Side-chain swaps in a minibinder designed against Runella XisI

The target was the XisI protein from Runella, possibly a single domain of it.

Target sequence: MEKLKQYQTILCELVENFAQTPFSVQPNLENQAITDTVHNHFQVVTLGWENNKFVFETVLHFDIKDGKIWIQQNWTDILIDEELIRRGVNKEDIILGFLPPYAREYAQLTA

Starting binder, 70 residues forming two helices joined by a loop: SKEELKKLIVKAYLKVRRFLSKFLKFLREAISATADDDEDTPEMLSALERLFREVKKILEDILDKIFERL

Predicted complex (target, then binder):
């Protein structure tokens, strides 16, 4: 229970902090933090208009499943696994969900 | 062995992906630190982000194709 709340707080702070960093380089683009602590989904979407093209992309997505944080999407320049560890997440609780299932058993972050 | 090769391939993929993230961060910081509100700076940073996203997609496709052959 306390570990779940700790991870929820970490993920909420991470996505909210990322979304509050403005895009000075693309004024018609914004990041939106979308958090659901009931079902444990945490994401940032980038949306808006860039050079007459509409952008709507998930750039960060995390889930909490069975006490583990799944990194499902990271199109940012953040080393998310290192950032989660710095914020207090146990290395063995991080799952690289963006890897295909066949590749996850060969990843060493959980070892 | 084949299992050891698979581990090396995934490890290499993750190292390349991590390197790309560090390099992108370095380039963004370097461009921002030397920028003087040049009109081209926002377009260059945006193009850089798109390029790195596409490189990550290509690397993932390469990983999938390699594992199909193993």
């Amino acid at each position: 229970m306390e570990k779940l709340k700790q991870y929820q707080t970490i993920l909420c702070e991470l996505v909210e902090n990322f979304a509050q960093t403005p895009f000075s380089v693309q004024p018609n683009l914004e990041n939106q933090a979308i958090t659901d602590t009931v079902h444990n989904h945490f994401q940032v979407v980038t949306l808006g208009w860039e050079n007459n093209k509409f952008v709507f992309e998930t750039v960060l997505h995390f889930d909490i499943k069975d006490g583990k944080i799944w990194i499902q999407q990271n199109w940012t320049d953040i080393l998310i696994d290192e950032e989660l560890i710095r914020r207090g997440v146990n290395k063995e609780d991080i799952i690289l969900g963006f890897l295909p299932p066949y590749a996850r058993e060969y990843a060493q972050l959980t070892a | 062995s084949k299992e050891e090769l698979k581990k090396l391939i995934v490890k290499a993929y993750l190292k390349v992906r991590r390197f790309l993230s560090k390099f992108l961060k370095f380039l963004r910081e370097a461009i921002s630190a030397t920028a003087d509100d040049d009109e081209d700076t926002p377009e260059m940073l945006s193009a850089l982000e798109r390029l790195f996203r596409e490189v990550k997609k290509i690397l993932e496709d390469i990983l999938d194709k390699i594992f199909e052959r193993l």

The site on the target comprised a helix bearing Y102, E105 and Y106, strands bearing E50, E57, N74 and L96, and loops including V25–Q26, W75–L79 and F98–P100. All structures and outcomes here were computed, and none was measured in a laboratory. Below, target residues are marked as such, and all others belong to the binder. Each trial was made on, and compared with, the current lead, the best design up to that point.

Trial 1 applied K7Q/P42A/S46Q/E49R to the starting design, which had no reliable placement on the target and hence no contacts to assign. The variant was predicted to bind better and became the current lead. Q7 lay against target Y106, A42 against target V25 and Q26, and Q46 grazed target F23, Q26 and E50. R49 formed a salt bridge with target E57. Replacing an acid with a base plausibly suited this acidic patch, and removing proline may have steadied the second helix, but the swaps were not tested separately.

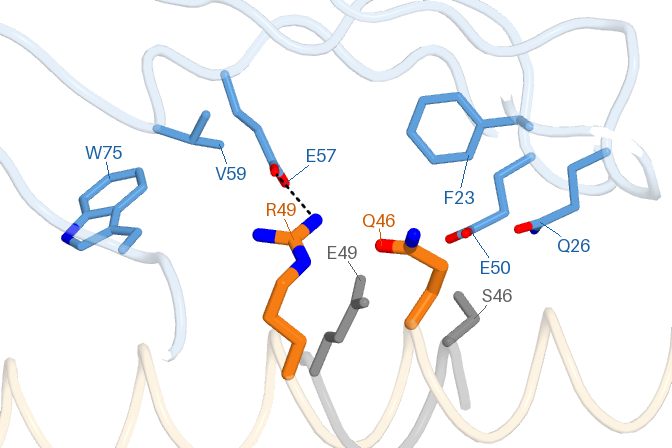
S46Q/E49R near target Q26, E50 and E57, with old side chains in gray, new ones in orange and target residues in blue. In every panel, a dashed line is a polar contact in that particular model; the text counts only contacts that most of the models share.

Trial 2 combined E3R/R17Q/D38E. E3 had hydrogen-bonded to target Y106 while sitting near the like-charged target E105; R17 had rested on target F98, and D38 had brushed target V25. These swaps were expected to reduce affinity. No dependable pose emerged, so the cause could not be traced.

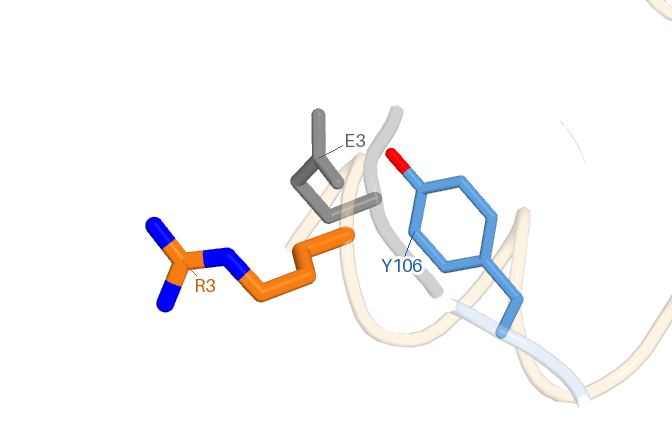
E3R beside target Y106.

Trial 3 made the single swap K6M, where the lysine had lain along target Y106. Predicted binding was worse, and the binder could no longer be placed with confidence. Methionine retains a long nonpolar chain, so lysine's charge may have mattered, although the contacts did not show how.

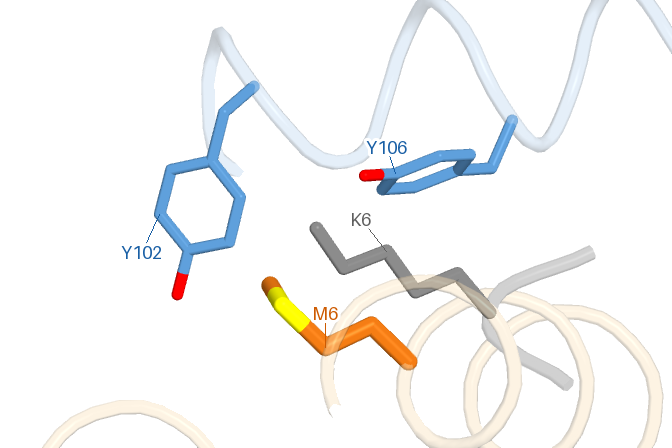
K6M with target Y102 and Y106.

Trial 4 introduced R18K/D37K/E39W/D64N. R18 had bridged to target D81 and E82 and leaned on target L79, D37 and E39 had skimmed target V25, and D64 had hydrogen-bonded to target Y102. The variant was predicted to bind worse. K18 kept only the bridge to target E82, N64 lost the hydrogen bond, and K37 and W39 found no lasting partner. The thinner polar network was a likely cause.

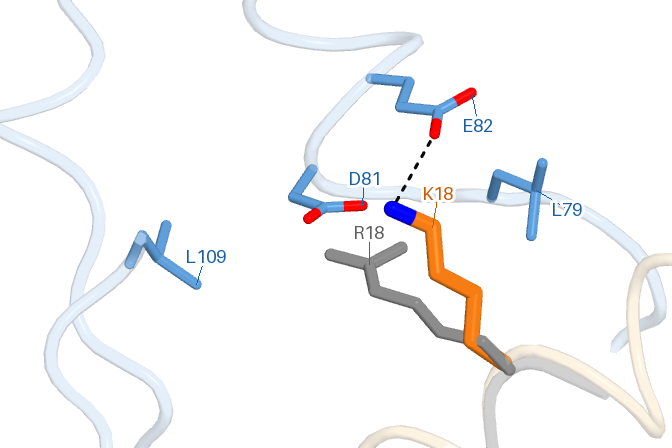
R18K with target L79, D81 and E82.

In trial 5, Y13L/L14F/D38N/A42K altered both helices and the loop. Y13 had contacted target L99, and L14 had nestled among target L96, F98 and A107; D38 and A42 had been near target V25. A large reduction in affinity was expected, and no reliable pose remained. Reshaping neighboring hydrophobic side chains may have spoiled their fit, though the other swaps could have contributed.

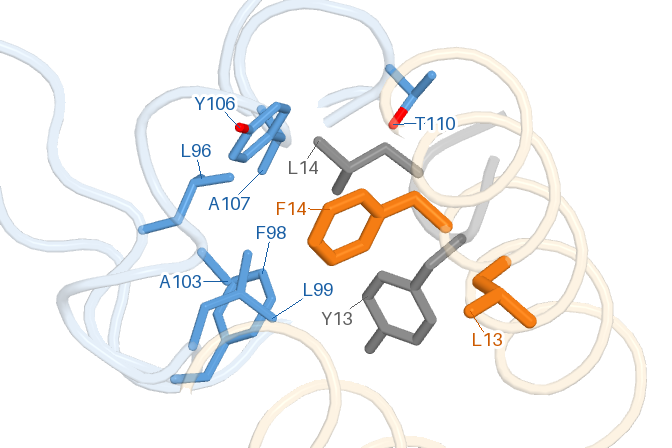
Y13L/L14F with target L96, F98, L99 and A107.

Trial 6 tested Q7M/L14I/D64Y, replacing the residues that met target Y106, the hydrophobic patch around target F98, and target Y102, respectively. The design was predicted to bind worse. M7 had no stable contact, I14 retained only target A107, and Y64 hydrogen-bonded to the backbone of target F98 instead of target Y102. Isoleucine, which branches closer to the backbone, perhaps could not match leucine's reach.

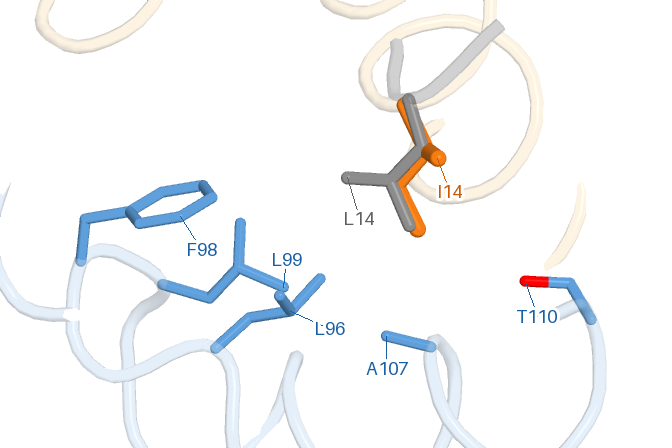
L14I with target L96, F98 and A107.

Trial 7 was L63F, at a leucine that only grazed target L99, Y102 and A103. Predicted affinity was essentially unchanged, and the current lead was kept. The ring made no persistent target contact, and gains and losses elsewhere appeared to cancel.

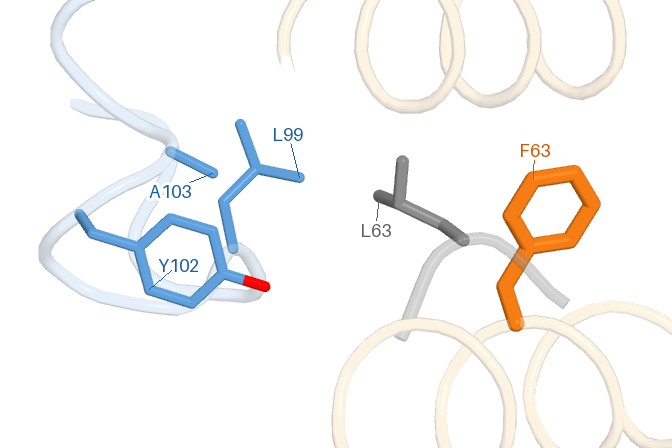
L63F near target L99, Y102 and A103.

Trial 8 brought together V10I/L14K/R50L/K56L. V10 had sat against target A103, Y106 and A107, and L14 in its hydrophobic patch. R50 had bridged to target E50 and E57, while K56 had brushed target N74 and T76. The set was expected to reduce affinity. The binder shifted, I10 and K14 met target A107 and T110, and Y13 and R17 left target L99 and F98. L56 reached target W75, but L50 could form no salt bridges. The lost hydrophobic and ionic contacts probably outweighed the gains.

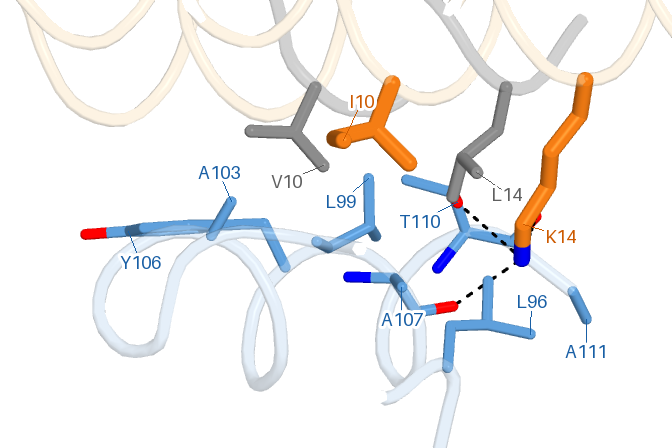
V10I/L14K with target L96, Y106, A107 and T110.

Trial 9 paired E3M/K11L. E3 had been hydrogen-bonded to target Y106, and K11 had lightly touched target Y106 and Q108. This pair was predicted to bind worse. L11 reached target T110, but M3 merely brushed the tyrosine. Removing the acid near target E105 was apparently not enough when the contact with target Y106 also faded.

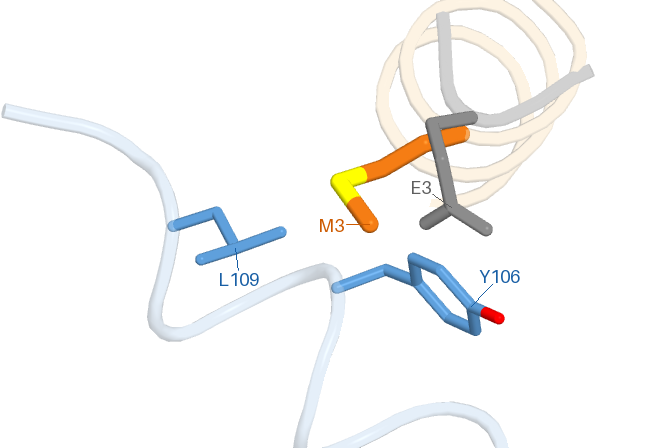
E3M with target Y106 and L109.

Trial 10 isolated L14K, at the leucine lodged among target L96, F98 and A107. The swap was expected to reduce affinity, and it left no trustworthy pose. A charged amine is costly to bury among nonpolar groups; together with the phenylalanine and isoleucine variants, this suggested that both leucine's hydrophobicity and its shape mattered.

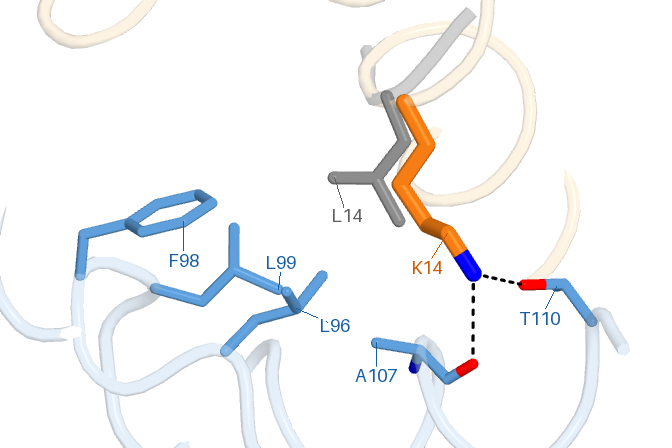
L14K with target L96, F98 and A107.

Trial 11 comprised K11N/E39D/E43H/K56E. E43 had hydrogen-bonded to target N51, while K11, E39 and K56 had made only glancing contacts. The variant was predicted to bind about as well as the current lead and was not adopted. N11 hydrogen-bonded to the backbone of target Y106 and Q108, H43 bonded to target Q26 and N51, and D39 and E56 stayed marginal. Such bonds may bring little net gain when they simply replace bonds to water.

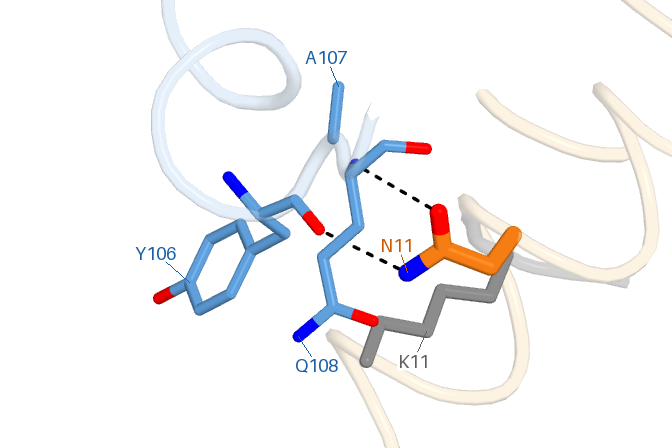
K11N with target Y106, A107 and Q108.

Trial 12 made R18Y/E39L/D64H. R18 had paired with target D81 and E82, E39 had skimmed target V25, and D64 had bonded to target Y102. Binding was predicted to be worse, with no well-defined pose. As in trial 4, positions 18 and 64 changed together, so their effects could not be separated.

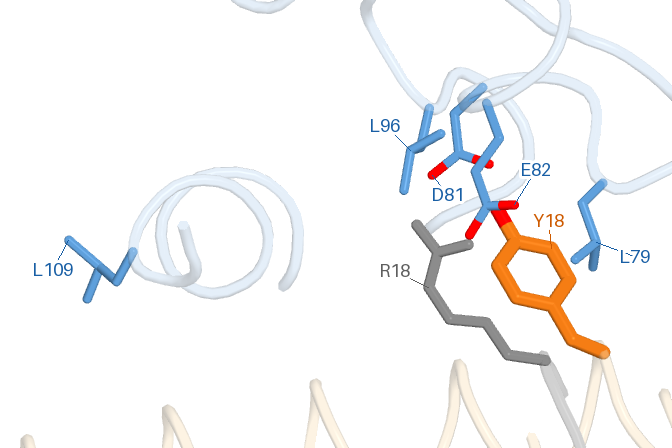
R18Y with target L79, D81 and E82.

Trial 13 tried Q46Y, where glutamine had grazed target F23, Q26 and E50. No appreciable change in affinity was expected, and the current lead stood. Y46 lay against target V25, Q26 and E50 and hydrogen-bonded to the last. However, E43 lost its bond to target N51 and R53 left target W75, which may have offset the gain.

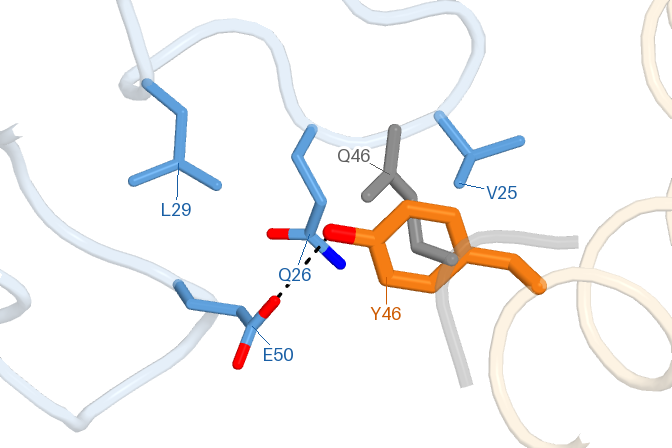
Q46Y with target V25, Q26 and E50, the old binder overlaid on the new pose.

Trial 14 tested E39L alone, at the start of the second helix, where glutamate had brushed target V25. The swap was expected to enhance affinity and was carried forward. L39 settled against target Q26 and D37 gained a hydrogen bond to target S24, although K57 left target W75. A moderately sized nonpolar side chain seemed to fit this loop better than an acid, whereas tryptophan had found no hold in trial 4.

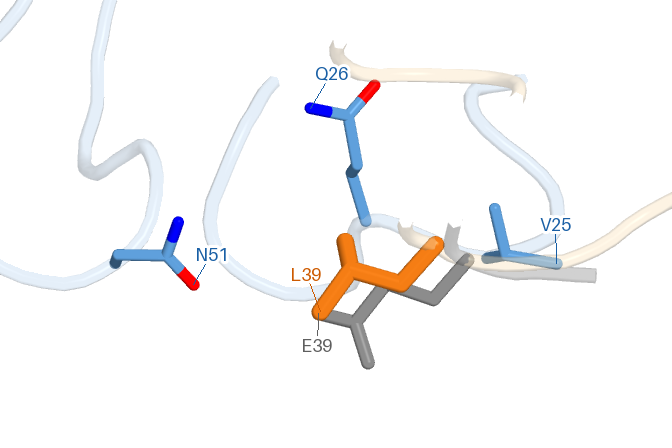
E39L with target V25, Q26 and N51.

Trial 15 combined E3R/Q7E/L39E/R53K. E3 and Q7 had contacted target Y106, L39 had met target Q26, and R53 had bridged to target E57 while lying on target W75. The result was predicted to bind worse. R3 formed a salt bridge with target E105, and E7 and K53 kept their predecessors' partners, but E39 lost contact and the bond from D37 to target S24 disappeared. Undoing the previous swap probably accounted for some of the decline.

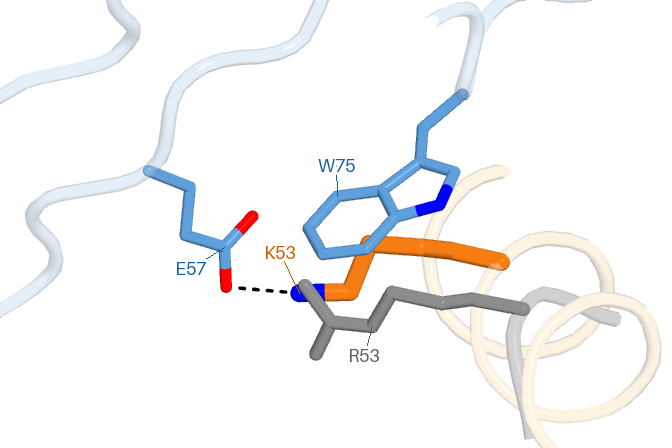
R53K with target E57 and W75.

Trial 16 introduced K6L/V10D/R18N/F67M. K6, V10 and F67 had all surrounded target Y106, with F67 also on target Y102, and R18 had paired with target D81 and E82. The variant was predicted to bind far worse and had no reliable pose. Disturbing the cover over these tyrosines, including putting an acid in valine's nonpolar seat, was a plausible cause.

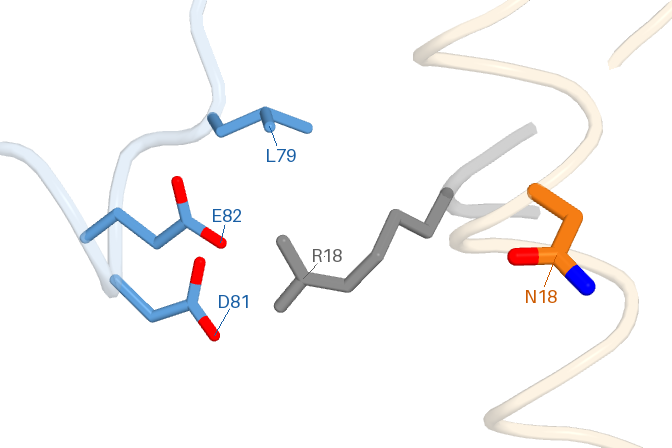
R18N with target L79, D81 and E82, the variant overlaid on the earlier design's pose.

Trial 17 made R18H/S21N/F52H. R18 had bridged to target D81 and E82, S21 had grazed target T76, D77 and L79, and F52 had lacked a stable target contact. A large enhancement of affinity was expected, and this design became the current lead. In a shifted pose, H18 lay against target D77 and L79, N21 hydrogen-bonded to the backbone of target N74 and T76, and both N21 and H52 met target W75. K25 gained a salt bridge with target D77. Closer engagement of this loop likely outweighed the lost arginine bridges, though no single swap could be credited.

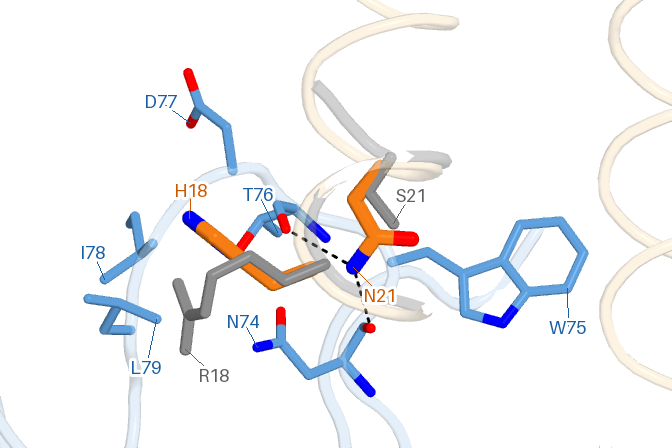
R18H/S21N with target N74 through L79, the old binder overlaid on the new pose.

Trial 18 tested V10M/N21K/R49N. V10 had contacted target A103, Y106 and A107, N21 had gripped the target W75 loop, and R49 had bridged to target E50 and E57 and touched target V55. Predicted binding was far worse. K21 kept the backbone bonds, but N49 only brushed target E50. M10 extended to target L99, which Y13 and L14 no longer touched. Lost charge pairing and crowding by methionine were both possible explanations.

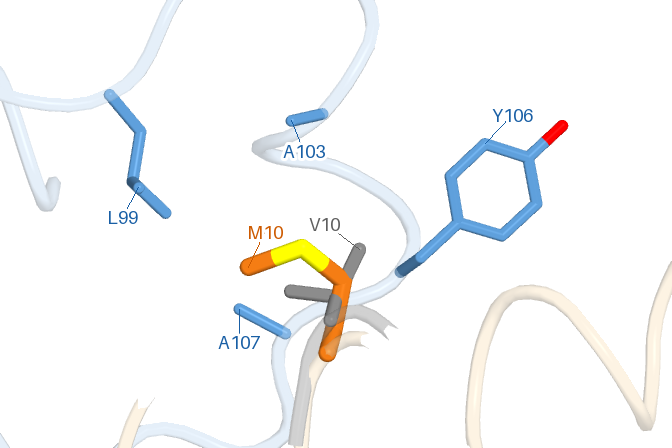
V10M with target L99, A103, Y106 and A107.

Trial 19 paired E3R/K56L. E3 had bonded to target Y106 beside the like-charged target E105, and K56 had skimmed target N74 and W75. The design was predicted to bind better and was retained. R3 bridged to target E105 while staying against target Y106, and L56 rested on target W75. Turning repulsion into attraction and covering an aromatic ring were both plausible gains. Each swap had earlier appeared in variants with worse predictions, perhaps because of the accompanying swaps, and neither was tested alone.

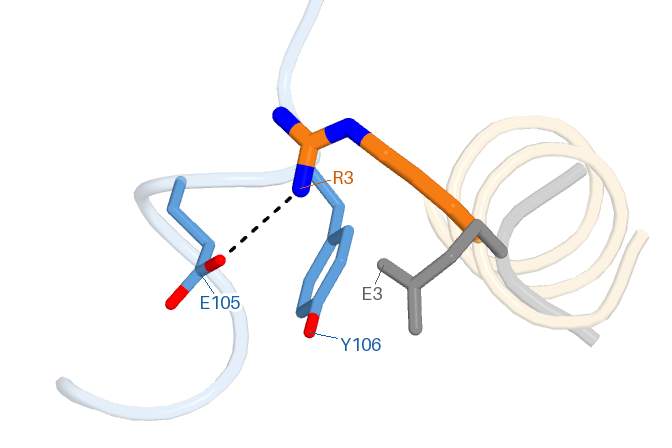
E3R with target E105 and Y106.

This design was the best overall. It carried E3R/K7Q/R18H/S21N/E39L/P42A/S46Q/E49R/F52H/K56L, had a confidently modelled interface, and was predicted to bind far better than the start.

Final binder: SKRELKQLIVKAYLKVRHFLNKFLKFLREAISATADDDLDTAEMLQALRRLHREVLKILEDILDKIFERL

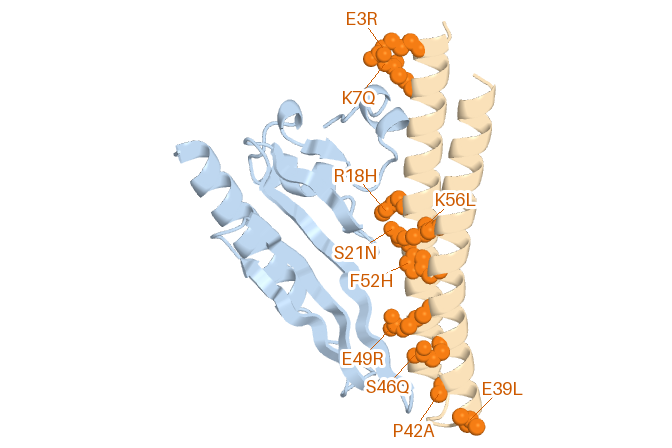
The final complex, with the target in pale blue, the binder in pale orange and side chains that differ from the start as orange spheres.

Taken together, the predictions favored a binder that covered the target's hydrophobic and aromatic surfaces and met its acids with bases. Leucine at 14, flanked by Y13 and R17, covered target L96, F98 and L99. K6, Q7, a compact V10 and F67 enclosed target Y106, while F67 and a hydrogen-bonding D64 held target Y102. The loop from target W75 to L79 suited H18, an N21 that bonded to the backbone, and H52 and L56 against the tryptophan. Basic residues at 3, 25, 49 and 53 faced target E105, D77, E50 and E57. Leucine was preferred to glutamate at 39, although it made no direct contact in the final pose.

The predictions most directly disfavored lysine at 14 and methionine at 6. Less certainly, because the swaps came in groups, they argued against replacing V10 or D64, changing the shape of L14, or removing the charge at 49 or 50. Larger rings at 46 and 63 brought no predicted benefit.